# Side-chain swaps in an antibody Fv against Flexivirga ThiS

The target was ThiS from Flexivirga, a small sulfur carrier in thiamine biosynthesis.

Target: MHEVTVRYWAAAQAAAGTHEERLTAADLGQLRDAALHAHPGLESVLRMSSFLLDGRRVDGSAALPADSIVEVLPPFAGG

Starting Fv: VH: QVQLQQPGAELVKPGASVKLSCKASGYTFLFTFMHWVKQRPGHGLEWIGEIFLLKGTANYNEKIQKKATLTADKSSSTAFMQLSSLTSEDSAVYYCARGEGTLGIDVWGAGTTVTVSS VL: DILLTQSPAILSVSPGERVSFSCRASQSVNDSLHWYQQRTNGSPRLLIKYVSESVSGIPSRFSGSGSGTDFTLSINSVESEDIANYYCQQSFIIPETFGSGTKLEIK

The predicted pose of the binder on its target:
């Protein structure tokens, strides 16, 4: 069973209504889908967010080790 | 706003190494990435890699020959790229640039021109 | 690795004309597609982020559109200061990649 911890920062935390939770996902694509299903209000925020595994940005092809921590980092600067 | 200061030029011999600096001022990189981009004369832009400044962790373009090692010093707000085993193909302008995830690279340094010649 | 193909390589237009730049991705990049201007001897400058979002300080004559794999940058009335190379860039898949570029010339 592939469970990971997702941590939401800033606008992602506000849209999810929580700082962190556990979700079932074996890769980043599955994690985004699981997070969006759990929190439909995340849609626009997730599109614009970086996803970090061990402090490194990962993309939708990235495998997620079981019990890893993925951080959702939306943009902080407005422009 | 953020400004990125790079030295203008470096002249190096084949086989040597060079360490390029990128000093940031203006603010707040802890949740941002510093990108490094190569541009050879007559060629387009090539992404070398990025470093997450808060943790000092780097991603590299695994599809090209690895020449670069990325580091950062948070206390001086300076990012570094060391290029090793230089050849004439490494003669290029090297940009450091700030990015915020998927929103693009919004602040660019003026670039450092590296010339590899005997 | 995502290949970004820009066409044509050179656009030659008269001042005041509308011009469009094409960028095609080898696979979907969702909306993580950005456009840059690079004048001779200059650094790249971000023009449009996230397909169509405006950037502070960029003239309103620049706009972007598209989705997935097919993207367009447009200048609705070209000015002489727009002479430059234009690049698209994707930030969806690592490694990030830039397009081959389109040079804009003014007749």
């Amino acid at each position: 069973m592939h469970e990971v911890t997702v941590r939401y920062w800033a606008a992602a935390q506000a849209a999810a209504g929580t700082h962190e939770e556990r979700l079932t996902a074996a890769d980043l694509g599955q994690l985004r889908d699981a997070a969006l299903h759990a929190h439909p209000g995340l849609e626009s925020v997730l599109r614009m967010s970086s996803f970090l595994l061990d402090g490194r940005r990962v993309d939708g092809s990235a495998a997620l080790p079981a019990d890893s921590i993925v951080e959702v980092l939306p943009p902080f600067a407005g422009g | 706003q953020v400004q990125l200061q790079q030295p203008g030029a470096e002249l190096v011999k084949p086989g040597a190494s060079v360490k390029l600096s990128c000093k940031a001022s203006g603010y707040t990189f802890l949740f941002t990435f510093m990108h490094w981009v190569k541009q050879r004369p007559g060629h387009g832009l090539e992404w070398i890699g990025e470093i997450f400044l808060l943790k000092g962790t780097a991603n590299y373009n695994e599809k090209i020959q690895k020449k670069a090692t990325l580091t950062a010093d948070k206390s001086s707000s300076t990012a570094f790229m060391q290029l090793s085993s230089l050849t004439s193909e490494d003669s290029a302008v090297y940009y450091c640039a700030r990015g915020e995830g998927t929103l693009g690279i919004d602040v660019w340094g003026a670039g450092t021109t590296v010339t590899v010649s005997s | 690795d995502i290949l970004l193909t820009q066409s044509p390589a050179i656009l030659s237009v008269s001042p005041g004309e509308r011009v469009s730049f094409s960028c095609r991705a080898s696979q979907s990049v969702n909306d993580s597609l950005h456009w840059y201007q690079q004048r001779t001897n200059g650094s790249p400058r971000l023009l449009i982020k996230y397909v169509s979002e405006s950037v502070s300080g960029i003239p309103s004559r620049f706009s972007g559109s598209g989705s997935g794999t097919d993207f367009t940058l447009s200048i609705n009335s070209v000015e002489s200061e727009d002479i430059a190379n234009y690049y698209c860039q994707q930030s969806f898949i690592i490694p990030e990649t830039f397009g081959s570029g389109t040079k804009l010339e003014i007749k």

The site comprised strand residues W9, S50, L52, E71 and L73, helical R47 and M48, and loops including G55 to D59 and P74 to F76. Initially, heavy-chain phenylalanines covered L52, L73 and F76, while a glutamate from each antibody chain paired with R57.

Binder residues carry HC (heavy chain) or LC (light chain) and are numbered sequentially along each chain; unprefixed residues are the target's. Each step modified the template, the best design so far. Every structure and binding verdict came from prediction rather than measurement.

Step 1. With HC L54F/A58I and LC F92Y, the binder was predicted to hold the target far less firmly. HC 54 still had no stable partner, HC 58 kept its backbone hydrogen bond to R56, and LC Y92 traded a glancing contact with D59 for packing against G60. These changes did not explain the drop.

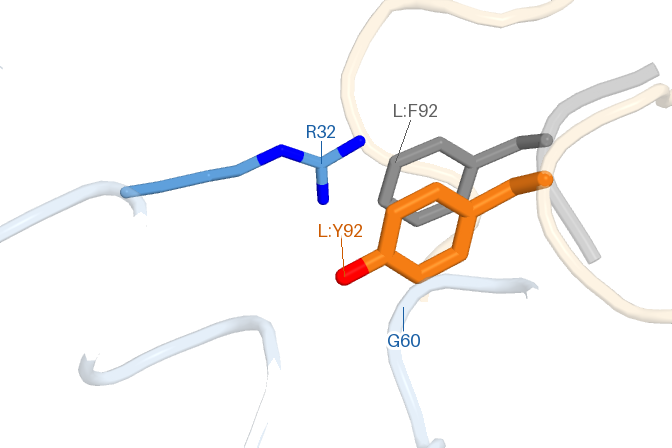
LC F92Y near target R32 and G60, with the old side chain gray, the new one orange and target residues blue. Only one of the repeated predictions is pictured each time, with dashes for its possible hydrogen bonds; only those that persist from model to model count as bonds in the text.

Step 2. Binding-wise, HC K55F/G56D with LC F92Y was computed to be improved, and became the template. HC 55 exchanged its E71 salt bridge for ring contacts with L52, G55 and E71, and HC N59 reached R56. HC D56 had no stable partner, and LC 92 still only grazed D59. Covering nonpolar surface may have outweighed the ion pair, though no swap was isolated.

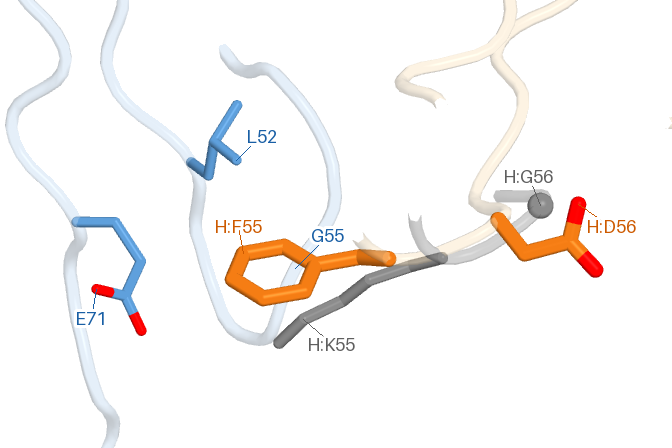
HC K55F/G56D with target L52, G55 and E71.

Step 3. HC A58I was expected to bind more weakly than the template. Its backbone bond to R56 survived, but HC E50 stopped resting against R57. The bulkier, branched side chain may have disturbed its neighbours without adding a contact.

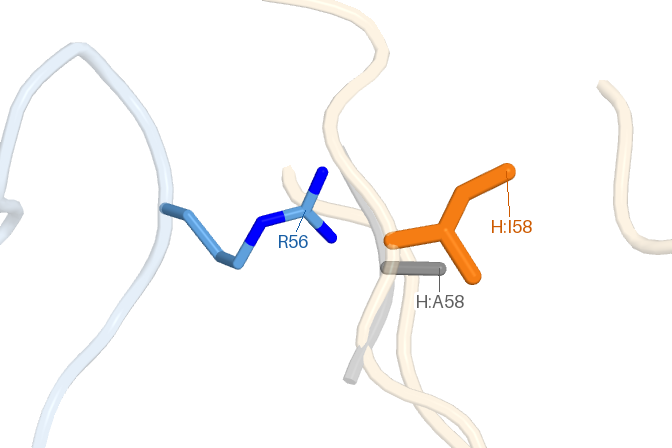
HC A58I with target R56.

Step 4. HC F31W/F33V and LC I94V versus the template: predicted weaker. HC W31 kept F76 and added W9, but HC V33 lost S50, L52 and R57, and LC V94 lost V58. Although HC F52 picked up S50 and R57, the smaller valines plausibly left the interface underfilled.

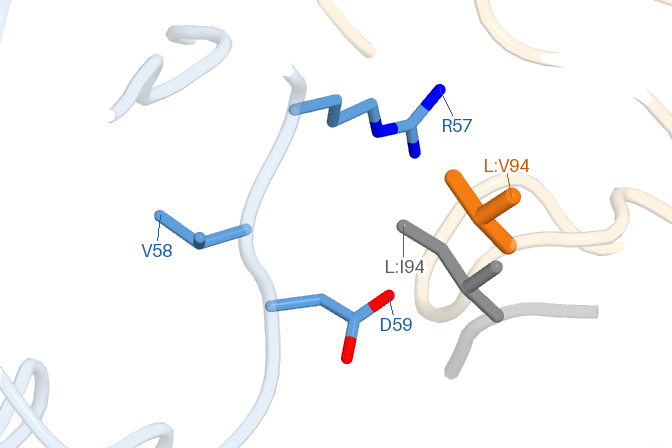
LC I94V with target R57, V58 and D59.

Step 5. It seemed that LC N30Y left modelled affinity about where it was. Neither residue engaged the target steadily, so the ring apparently had nothing to cover. The template stayed.

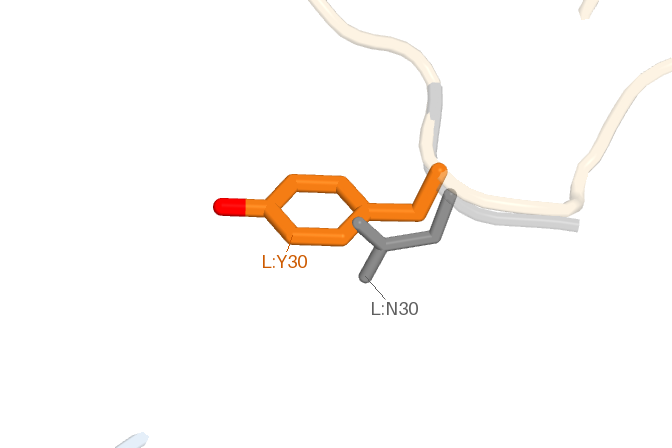
LC N30Y, with no target residue close enough to draw.

Step 6. With HC G101S and LC S91N, the binder was predicted to hold the target more firmly, and both swaps were kept. Where glycine had only brushed S50, HC S101 hydrogen-bonded to the backbones of M48, S50 and L73 and lay against P75. HC T102 gained S50, LC I93 lost D59, and LC 91 still just skimmed R57. A small hydroxyl satisfying exposed backbone was a plausible explanation, but the swaps were not separated.

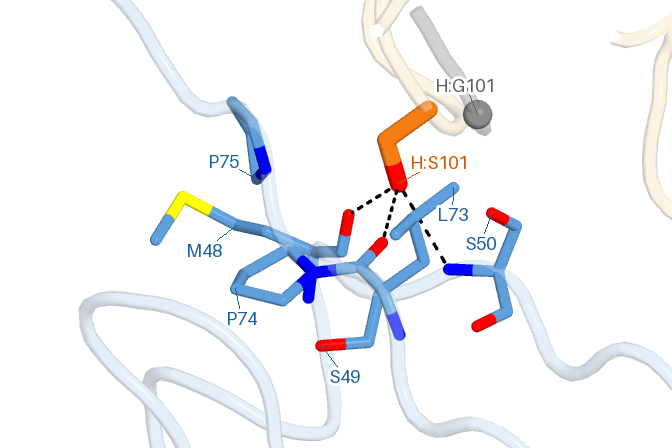
HC G101S with target M48 to S50 and L73 to P75.

Step 7. For HC F31I/S101M with LC I94E, predicted binding was impaired. HC I31 added W9, while HC M101 contacted S50, L73 and P75 without serine's hydrogen bonds. LC E94 gained a salt bridge to R57 but lost V58 and sat near the like-charged D59. Repulsion and lost bonds may have outweighed the gains.

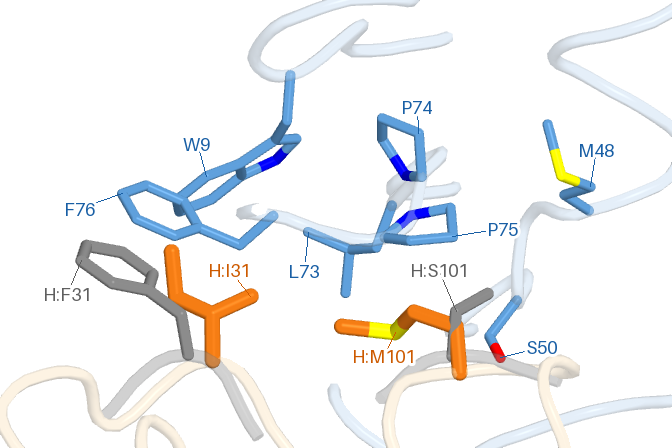
HC F31I/S101M with target W9, M48, S50 and L73 to F76.

Step 8. HC F33M/S101L was expected to bind far more weakly than the template. HC M33 kept R57 but lost S50 and L52. HC L101 bonded to S50 through its own backbone, yet had no hydroxyl to offer the target's. An LC E53 salt bridge to R47 also vanished. Losing ring and hydroxyl together probably loosened the fit.

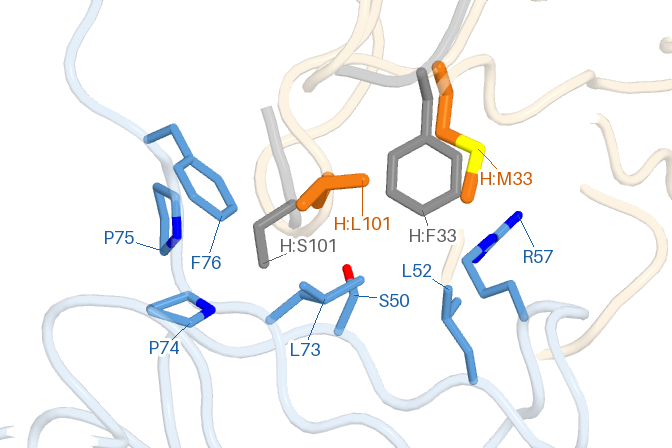
HC F33M/S101L with target S50, L52, R57 and L73 to F76.

Step 9. HC T28N versus the template: predicted roughly equivalent, and not kept. Neither polar side chain had a lasting target contact, and a new contact between HC T57 and R56 brought no evident benefit.

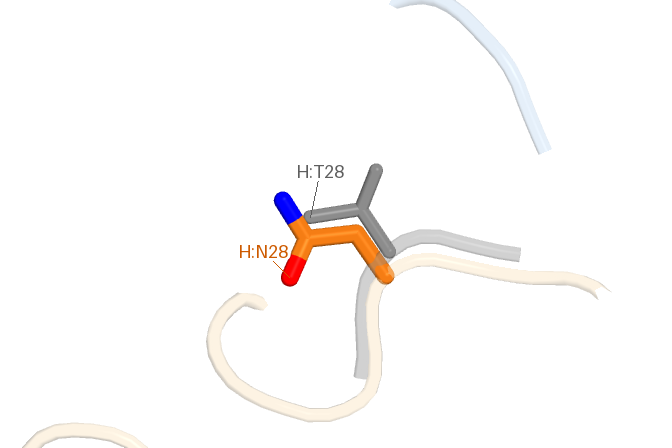
HC T28N, with no target residue near enough to show.

Step 10. It seemed that HC F31Y/S101P with LC E96N left computed affinity much lower. HC Y31 added W9 and L73, but HC P101 lacked serine's hydroxyl and lost P75, and HC T102 lost its bond to the M48 backbone. LC N96 reduced the R57 salt bridge to a hydrogen bond. Proline's rigidity and the missing charge could both have contributed.

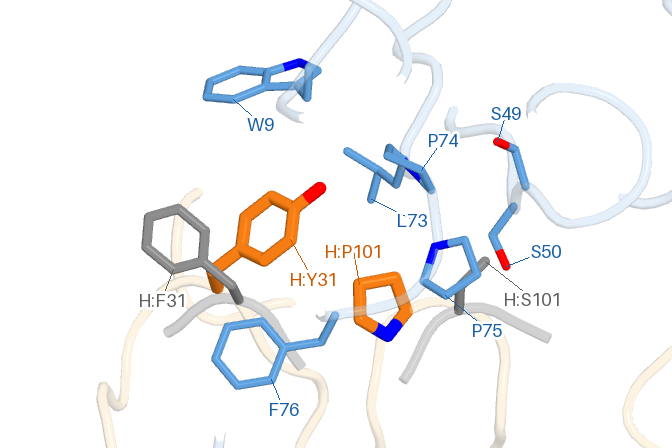
HC F31Y/S101P with target W9, S49, S50 and L73 to F76.

Step 11. With LC Y50W/I94S, the modelled binder held the target less firmly. LC W50 settled against R47 and M48, which tyrosine had only grazed. LC S94 kept the backbone bond to D59 but lost R57 and V58, suggesting that the larger ring could not repay the missing isoleucine.

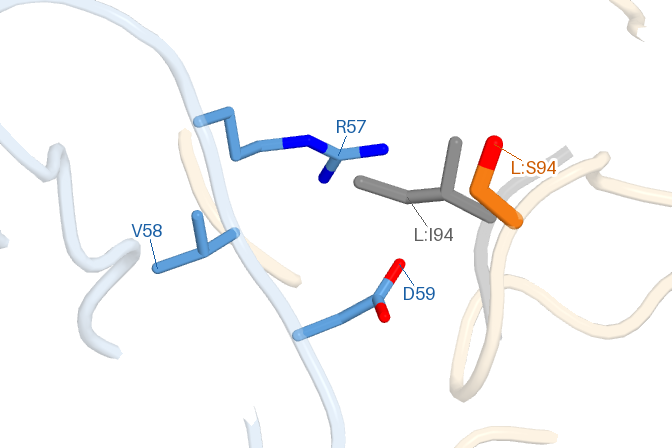
LC I94S with target R57, V58 and D59.

Step 12. Binding-wise, HC L54I/N59S with LC I94L was predicted to be severely impaired. HC I54 lost W9, and the shorter HC S59 no longer bonded to the R57 backbone. LC L94 retained isoleucine's contacts, which pointed toward the HC losses without proving them responsible.

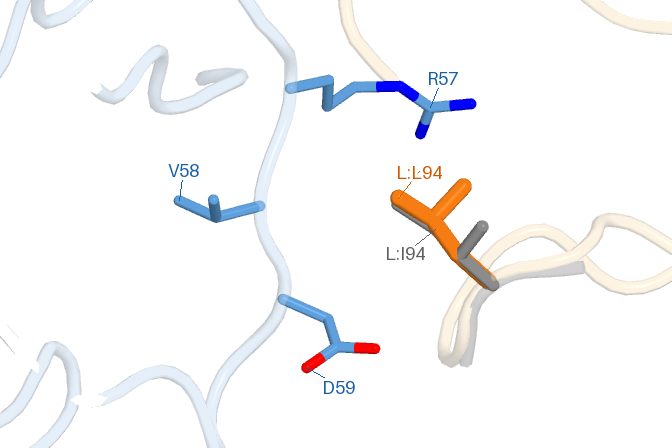
LC I94L with target R57, V58 and D59.

Step 13. HC T57S was expected to bind about as tightly as the template, which stayed. Serine preserved the hydrogen bond to the G55 backbone while giving up packing there, so threonine's methyl appeared dispensable.

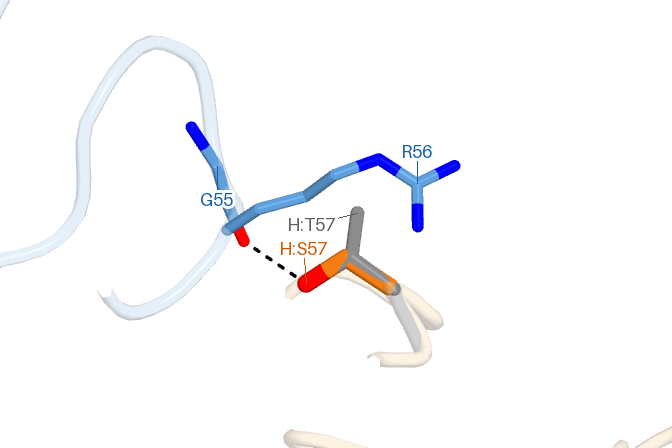
HC T57S with target G55 and R56.

Step 14. LC S32Y versus the template: predicted stronger, and adopted. Serine had made no stable contact, whereas tyrosine lay against R47 and hydrogen-bonded to its backbone. HC T102 engaged M48 more closely and released S50, while HC S101 exchanged its M48 and S50 bonds for one to the P74 backbone. Tyrosine's reach probably bridged a gap, its flat ring suiting arginine's long side chain.

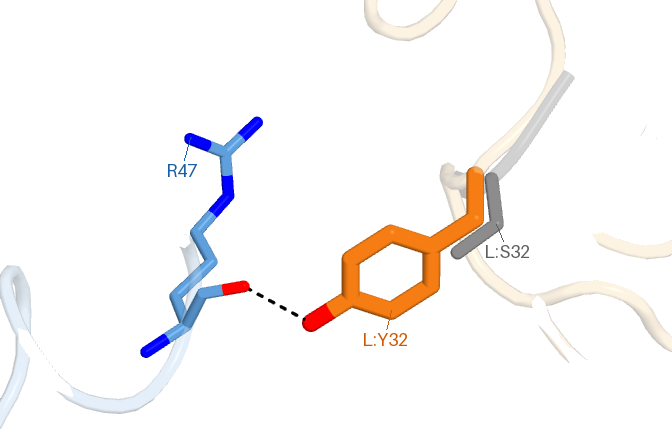
LC S32Y with target R47.

Step 15. It seemed that HC T57S, made on the new template, left predicted affinity essentially unchanged. The G55 hydrogen bond persisted while packing shifted from G55 to R56, again suggesting that either hydroxyl residue sufficed. The swap was not kept.

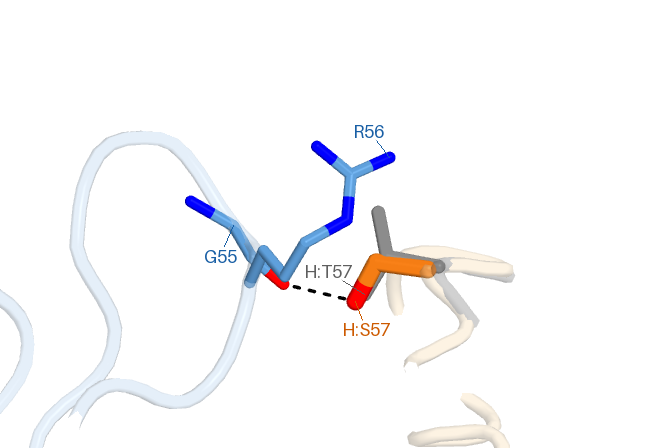
HC T57S beside target G55 and R56.

Step 16. With HC F31G/A58I/S101T, the binder was computed to hold the target far less firmly. HC G31 lost the ring contacts with W9 and F76, and HC L54 also left W9. HC T101 bonded to the backbone of M48 instead of L73 and P74, and HC T102 loosened from M48. HC I58 kept its R56 bond but had been unfavourable alone, so all three swaps may have contributed.

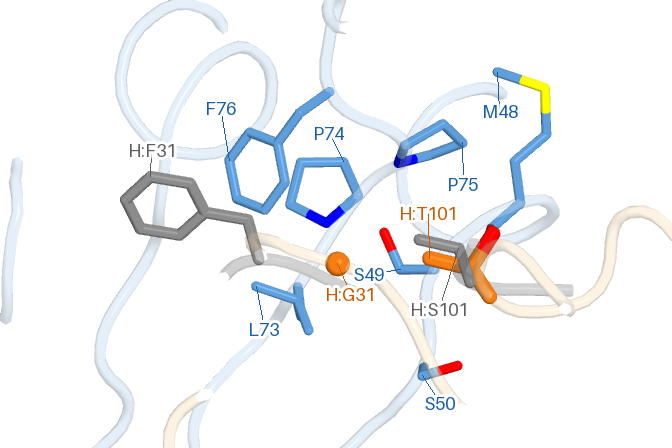
HC F31G/S101T with target M48 to S50 and L73 to F76.

The best design came from step 14 and carried HC K55F/G56D/G101S and LC S32Y/S91N/F92Y. It was predicted to bind far better than the start, with a confidently modelled interface.

Final Fv: VH: QVQLQQPGAELVKPGASVKLSCKASGYTFLFTFMHWVKQRPGHGLEWIGEIFLLFDTANYNEKIQKKATLTADKSSSTAFMQLSSLTSEDSAVYYCARGESTLGIDVWGAGTTVTVSS VL: DILLTQSPAILSVSPGERVSFSCRASQSVNDYLHWYQQRTNGSPRLLIKYVSESVSGIPSRFSGSGSGTDFTLSINSVESEDIANYYCQQNYIIPETFGSGTKLEIK

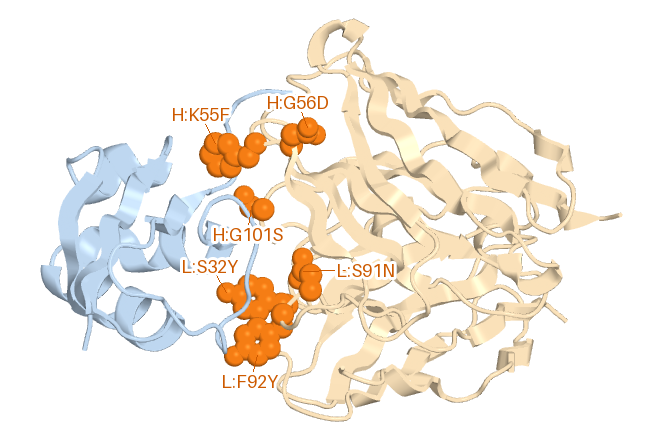
The final complex, with the target pale blue, the binder pale orange and side chains that differ from the start as orange spheres.

Overall, the predictions favoured nonpolar cover over W9, L52, L73 and F76, supplied by HC F31, F33, F52, L54 and F55. They favoured acidic partners for R57 at HC E50 and LC E96, isoleucine at LC 94 against R57 and V58, and hydrogen bonds along that loop from HC 57 to 59, with threonine or serine at HC 57. Exposed target backbone suited hydroxyls of matching reach: a small serine at HC 101 beside L73 and P74, and a long tyrosine at LC 32 beside R47.

They disfavoured isoleucine at HC 58. Designs that replaced HC S101, HC F33 or LC I94, shortened HC N59 or neutralised LC E96 also fared worse, although those swaps always came with others. Swaps at HC 28 and LC 30, away from the target, offered no predicted gain.